A binder at this site had to cover a helical surface on which nonpolar leucine, isoleucine, valine and methionine lie among charged aspartate, lysine and arginine. Burying the first kind without stranding the second was the chemical problem. The target was a DUF2934 domain-containing protein from Rhodospirillales, and the binder was a helical minibinder of 65 residues.

Target sequence: MATKRKTAASAAPASAAAVIAAETSTETLAESWADIILRTNFAAAEQDSAVLLQAASVLLEADTPEKVNVALDQNLKLWIAIKAVLLNDDCPIEPEAKANLRNLAQYVVSTTMLATQGEIETSKLVSLARLNMTMAEGLLSGQRNGLIQERAYQIWQEEGCPEGREQEHWLRAEAEVAGALKS

Starting binder: MEKTPIERRKEILREFHRDYLRTYKRKGKPPDPELKEFLYDAAEYFGEELVKELKEIEKEVENEN

Modelled complex:
């Protein structure tokens, strides 16, 4: 089987039309989602979180054995790709979070392989979907915290690098970032 | 020609392994040994034959121009 998914540096994997088209084809969709994660290295938190939440939705909406297996295959490809990105030296995720996510990737793969016989408890499907939702939330929280930290540092520099006001700068930055994200 | 869940998951592992190895070869970097162990552990759910196939894929990618 030829690998049809090329890393086209000029391609825009985040286009809404490409994501929608991938969602209508189970084989193409799973490969497209994995490619997005692999290419972004978690630098595109909104796109990566959307992919994780969509995979969770497909898991929760699966109401036939065939739909369950399709959802499991999509999620398997996604978490294998996540595992690969977590091992990159340039991965921006904190070391403790990386260790936890490595363990979660093992759980997802093991759970999926045990379900290979076609029957999986609903509680396991929900557990897998919740892991995707937790990961998506973590990515968005990390992006927000990075923006806050950057702005807090700028405020500190603007005020002449004072000592002992780190929490005040953080809180002001947090309010500014929250206002900017709402607009 | 529909594939069983078993065959689809085997193909997922083969295809990912091949694509990952090709990508790292293009980057001039060695593949991460923890990822290889992870994929081999997953392949063991299907028996020694798939593990041997993953090792053969490594040789195939090494020999590509």
């Amino acid at each position: 089987m030829a690998t049809k998914r090329k890393t086209a540096a000029s391609a825009a994997p985040a286009s809404a039309a490409a994501v929608i088209a991938a969602e209508t084809s189970t084989e193409t969709l799973a490969e497209s989602w994995a490619d997005i994660i692999l290419r972004t290295n978690f630098a595109a938190a909104e796109q990566d979180s959307a992919v994780l939440l969509q995979a969770a939705s497909v898991l929760l909406e699966a109401d036939t054995p065939e739909k369950v297996n399709v959802a499991l295959d999509q999620n398997l490809k996604l978490w294998i790709a996540i595992k690969a990105v977590l091992l990159n030296d340039d991965c921006p995720i904190e070391p403790e979070a990386k260790a936890n996510l490595r363990n979660l990737a093992q759980y997802v793969v093991s759970t999926t392989m045990l379900a290979t016989q076609g029957e999986i408890e609903t509680s396991k499907l929900v557990s897998l979907a919740r892991l995707n939702m937790t990961m998506a939330e973590g990515l968005l929280s990390g992006q927000r915290n990075g923006l806050i930290q950057e702005r807090a540092y700028q405020i500190w520099q603007e005020e002449g690098c004072p000592e002992g006001r780190e929490q005040e700068h953080w809180l002001r930055a947090e309010a500014e970032v929250a206002g900017a994200l709402k607009s | 020609m529909e594939k069983t869940p078993i065959e689809r998951r085997k193909e997922i592992l083969r295809e990912f392994h091949r694509d990952y190895l090709r990508t790292y070869k293009r980057k001039g970097k060695p593949p991460d040994p923890e990822l290889k162990e992870f994929l081999y552990d997953a392949a063991e759910y299907f028996g020694e034959e798939l593990v041997k196939e993953l090792k053969e894929i490594e040789k195939e990618v090494e020999n590509e121009n």

All structures and changes in binding described here were computed, and none was measured. Each trial edited the binder and was compared with the baseline, the best design up to that point.

## Trial 1: positions 18 and 38

This trial changed R to K at position 18 and F to Y at position 38. R18, in the first helix, had no lasting contact with the target, while F38, in the second, nestled among target I80, K83, A105, Q106 and V109.

The pair was predicted to destabilize the complex severely and was discarded. No reliable binding arrangement emerged. A hydroxyl may have been costly in so enclosed a site, but neither edit was tested alone.

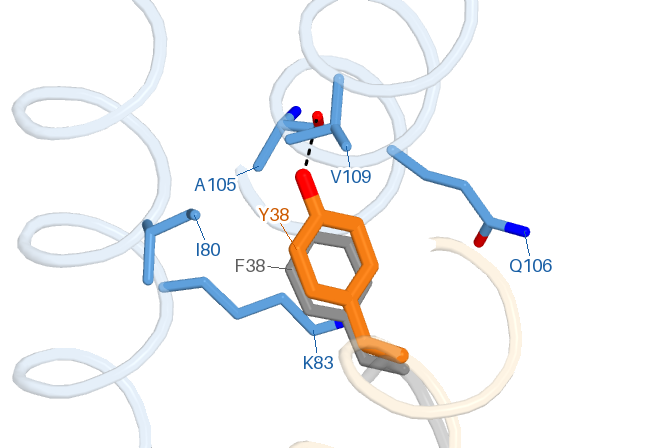
F to Y at position 38 among target I80, K83, A105, Q106 and V109, with the old side chain gray, the new one orange and target residues blue. Throughout, dashed lines are the polar contacts of just the one model drawn; the text goes by what most predictions agree on, which may be fewer bonds.

## Trial 2: positions 32 and 52

The edits were D to N at position 32 and K to E at position 52. D32, in a loop, rested against target L87; K52, in the third helix, had no regular partner on the target.

Predicted affinity rose, and both edits entered the baseline. N32 still met L87, E52 stayed clear, and binder R9 fitted more closely against target D73. A neutral amide may suit a neighboring leucine better than a carboxylate does, though the credit could not be divided.

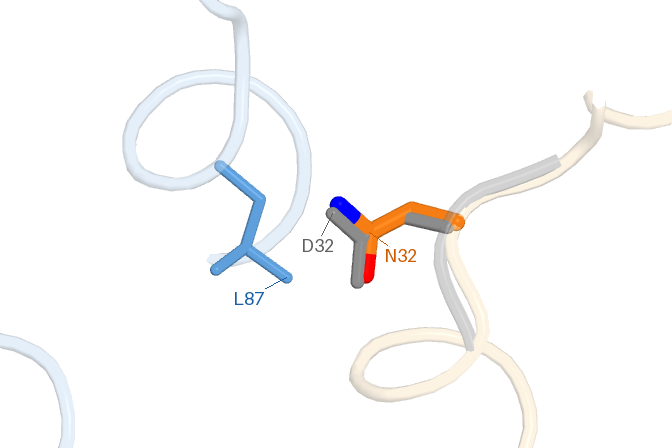
D to N at position 32 beside target L87.

## Trial 3: position 50

L became A at position 50, a third-helix site outside the interface.

The edit was predicted to stabilize the complex and was kept. A50 did not engage the target either, and binder L35 lost contact with target K83. The contacts did not explain the gain.

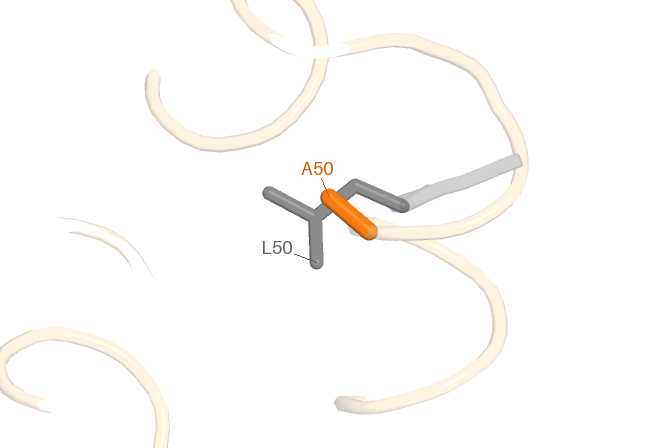
L to A at position 50, with no target residue near enough to draw.

## Trial 4: position 45

Y was changed to L at position 45 in the second helix, where the ring lay across target S110, M113 and L114.

Predicted affinity fell sharply, so tyrosine stayed. Leucine reached M113 and L114 but not S110, suggesting that a shorter, branched side chain covered this patch poorly.

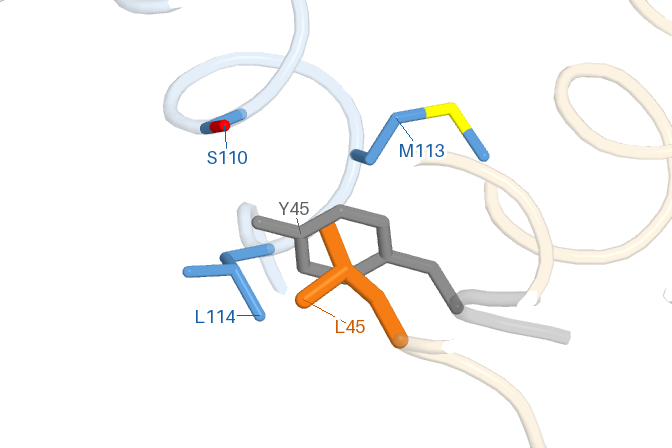
Y to L at position 45 near target S110, M113 and L114.

## Trial 5: position 16

F gave way to Q at position 16 in the first helix. The phenyl ring had touched target I80 and A81.

Predicted affinity held about level, and the baseline stood. Q16 lay against target K77 and I80 and hydrogen-bonded to the K77 backbone, while binder L39 gained contact with I80. These interactions may have offset the loss of the ring.

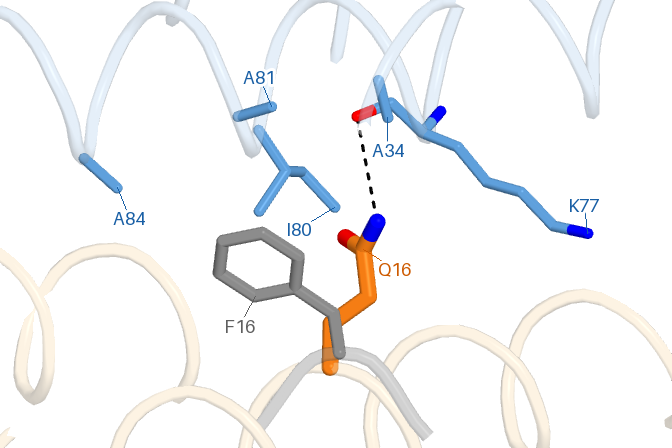
F to Q at position 16 near target A34, K77, I80, A81 and A84.

## Trial 6: positions 34 and 45

This trial combined E to P at position 34 with Y to D at position 45. E34, in the second helix, formed salt bridges with target K83 and R102 and touched L87; Y45 covered target S110, M113 and L114.

A large destabilization was predicted, and neither edit was retained. The binder shifted: P34 only grazed L87, and D45 paired with K83 and touched target V109. Binder P5, R9 and I12 also lost contacts. Losing the original salt bridges, losing the ring, or both could have been responsible.

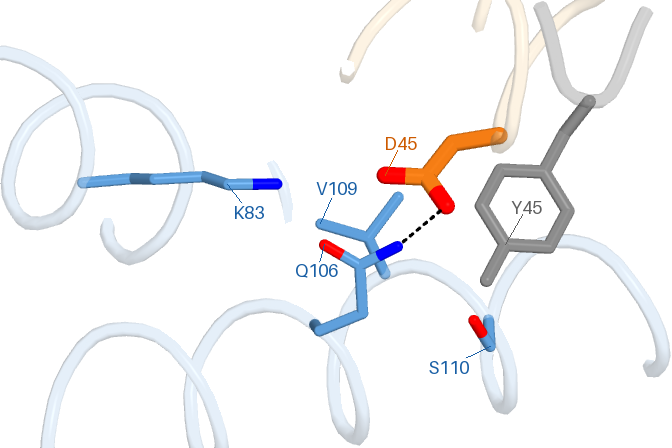
Y to D at position 45 with target K83, Q106, V109 and S110, the old binder overlaid on the new pose.

## Trial 7: position 45

Y at position 45, lying over target S110, M113 and L114, was replaced by M.

Predicted affinity fell, and the edit was dropped. Methionine reached the same residues, but binder R9 lost contact with target M113 and T116. A flexible chain probably made a poorer cover than a flat ring.

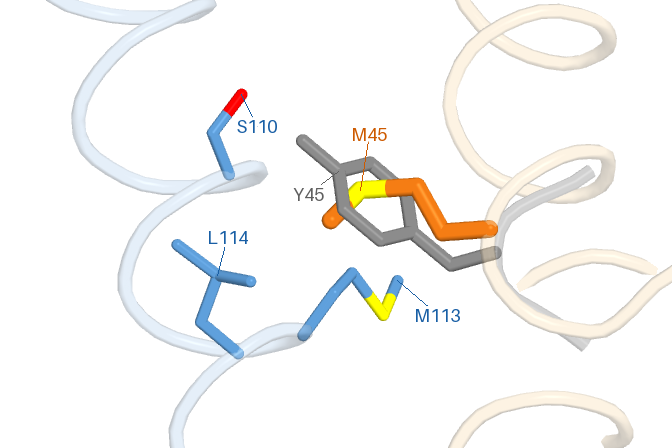
Y to M at position 45 beside target S110, M113 and L114.

## Trial 8: position 45

Y to W at position 45 placed a larger ring where tyrosine met target S110, M113 and L114.

The complex was predicted to be about as stable as before, so the baseline kept tyrosine. W45 preserved those contacts and extended to target Q117. Binder R9 gained a hydrogen bond to target T116 but loosened against D73 and M113. Taken with leucine and methionine, the result suggested a preference for a broad aromatic face.

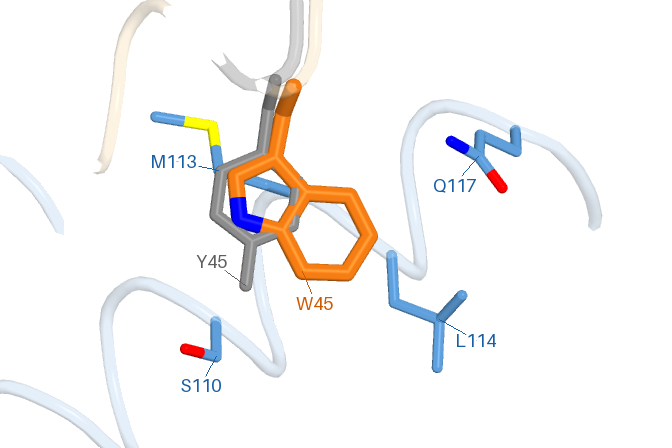
Y to W at position 45 with target S110, M113, L114 and Q117.

## Trial 9: position 20

Y was changed to F at position 20 in the first helix. The tyrosine had made no persistent contact with the target.

This edit was predicted to stabilize the complex and joined the baseline. F20 settled against target I80 and A84, binder F16 gained contact with target K77, and binder R9 hydrogen-bonded to target T116. Removing the hydroxyl probably let the ring occupy a nonpolar spot without burying a polar group.

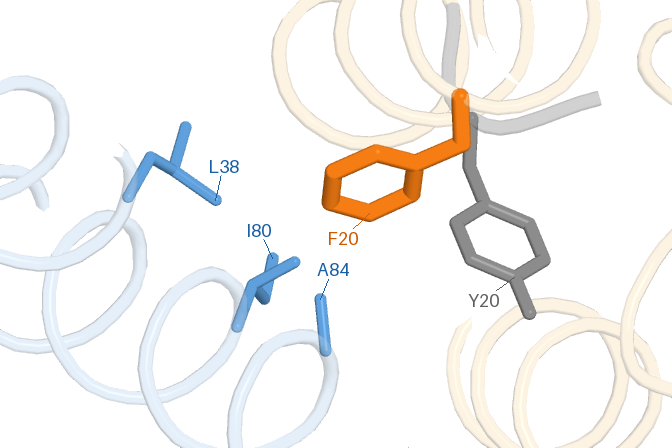
Y to F at position 20 near target L38, I80 and A84.

## Trial 10: position 39

L became I at position 39 in the second helix, where leucine just brushed target I80.

Predicted affinity dropped steeply, and leucine remained. Isoleucine also touched I80 only lightly, yet the binder sat differently on the target. That contact explained little; branching nearer the backbone may have disturbed the binder's own helix packing.

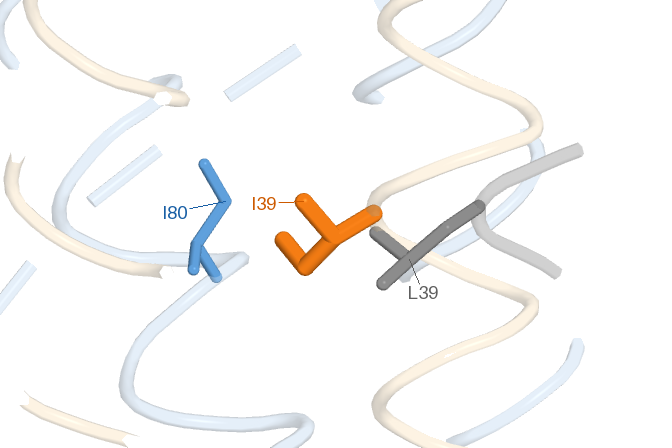
L to I at position 39 beside target I80.

## Trial 11: positions 34 and 42

The edits were E to M at position 34 and A to Y at position 42, both in the second helix. E34 paired with target K83 and R102, and A42 skimmed target V109 and M113.

The complex was predicted to be far less stable, and both edits were set aside. The binder could not be placed with confidence. Methionine could not form the salt bridges, and tyrosine may have crowded the interface, but their effects were not separated.

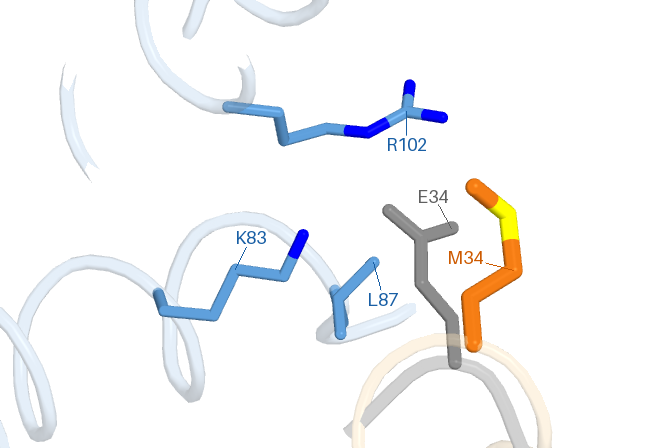
E to M at position 34 with target K83, L87 and R102, the variant overlaid on the earlier design's pose.

## Trial 12: position 19

D was replaced by T at position 19, a first-helix site with no consistent target contact.

Predicted affinity was essentially unchanged, as was the baseline. Threonine found no partner either, so the charge here appeared dispensable.

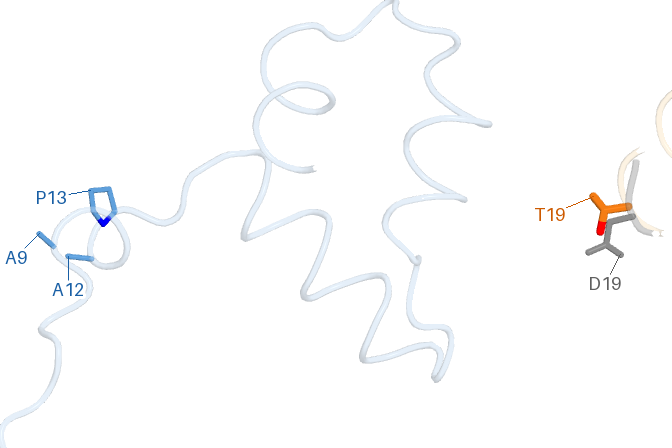
D to T at position 19, with target A9, A12 and P13.

## Trial 13: position 19

The same unengaged residue was changed from D to N at position 19.

Again, predicted affinity scarcely moved, and aspartate stayed. Asparagine remained free of the target, consistent with a tolerant position outside the interface.

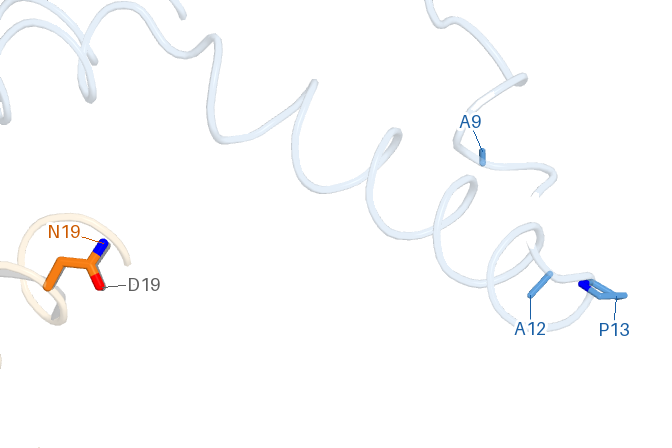
D to N at position 19, with target A9, A12 and P13.

## Trial 14: position 26

R became V at position 26, late in the first helix, where arginine had no lasting hold on the target.

The edit was predicted to be roughly neutral and was not adopted. Valine formed no regular contact, so there was probably little to gain or lose.

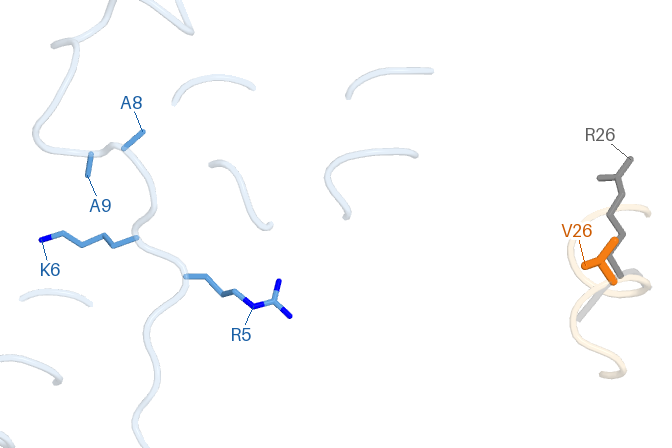
R to V at position 26, with target R5, K6, A8 and A9.

## Trial 15: position 20

F was changed to L at position 20, where the ring rested on target I80 and A84.

Predicted affinity fell a long way, and phenylalanine was retained. Leucine touched target L38 and A84 but lost I80. With tyrosine also predicted to be inferior, the site seemed to need both the reach of a ring and a nonpolar tip.

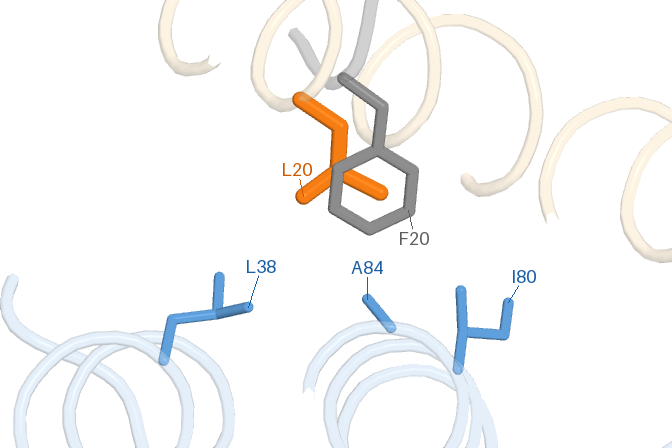
F to L at position 20 near target L38, I80 and A84.

## Trial 16: positions 34 and 39

This trial paired E to Q at position 34 with L to K at position 39. E34 bridged target K83 and R102, while L39 grazed target I80.

Together they were predicted to destabilize the complex greatly, and the baseline stood. No dependable bound structure was obtained. Glutamine removed a complementary charge, and lysine introduced a charge at a nonpolar site; either could have caused the loss.

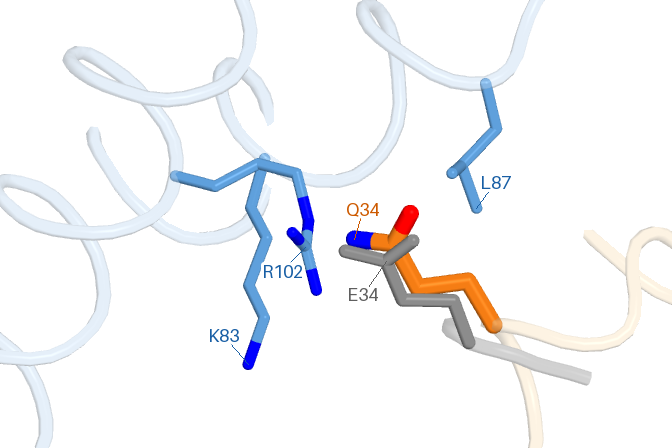
E to Q at position 34 with target K83, L87 and R102.

## Trial 17: positions 8 and 46

The edits were R to Q at position 8 and F to Y at position 46. R8, in the first helix, formed a salt bridge with target D73; F46, in the second, lay against target M113 and T116.

Little change in affinity was predicted, and neither edit was carried forward. Q8 made only glancing contact with D73, while Y46 stayed on M113 and hydrogen-bonded to its backbone. Binder R9 traded hydrogen bonds with target T116 and the N69 backbone for bonds to the T112 and A115 backbones. Gains and losses may have canceled.

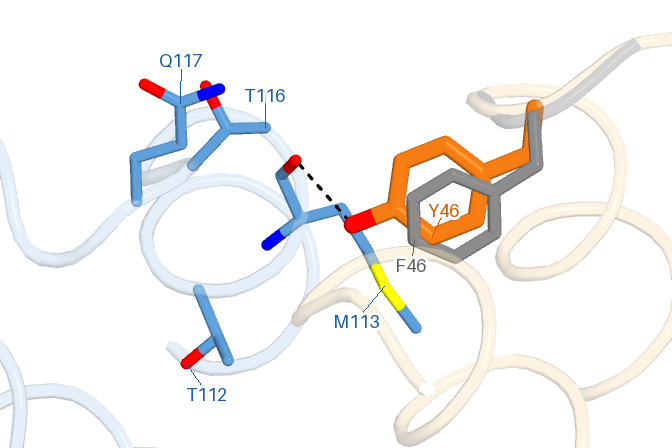
F to Y at position 46 near target T112, M113, T116 and Q117.

## The resulting design

The best design was the baseline set in trial 9, carrying Y to F at position 20, D to N at position 32, L to A at position 50 and K to E at position 52. Its interface was modelled with confidence, and its predicted affinity was far above that of the start.

Final binder: MEKTPIERRKEILREFHRDFLRTYKRKGKPPNPELKEFLYDAAEYFGEEAVEELKEIEKEVENEN

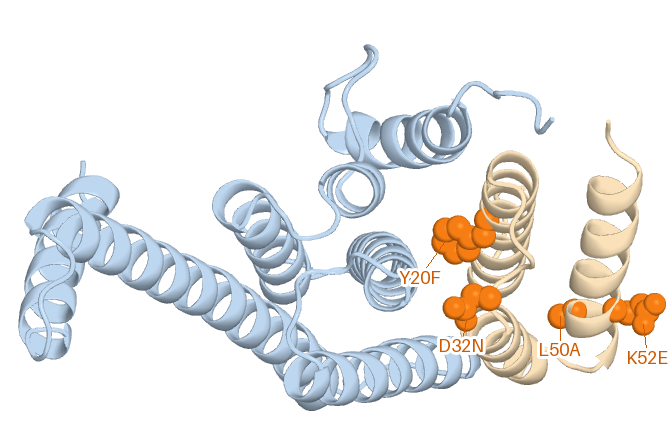
The final complex, with the target pale blue, the binder pale orange and side chains that differ from the start as orange spheres.

## What this target wants

The predictions favored aromatic rings over the target's nonpolar patches: phenylalanine at binder position 20 against I80 and A84, and tyrosine or tryptophan at position 45 across S110, M113 and L114. Binder F38 filled the site between target I80 and V109, although its importance was never isolated. Binder position 16 accepted glutamine in the one background tested.

Complementary charges flanked this core. Binder R8 and R9 paired with target D73, and binder E34 with target K83 and R102. R9 was never edited, and R8 was replaced without predicted loss in a double edit. Every variant lacking E34 fared far worse, but each carried a second edit.

The predictions argued against leucine or tyrosine at binder position 20, non-aromatic residues at 45 and isoleucine at 39. Less certainly, they discouraged tyrosine at 38 or 42 and lysine at 39. They favored alanine at 50 and the pairing of N32 with E52, and were indifferent to the edits tried at 19 and 26.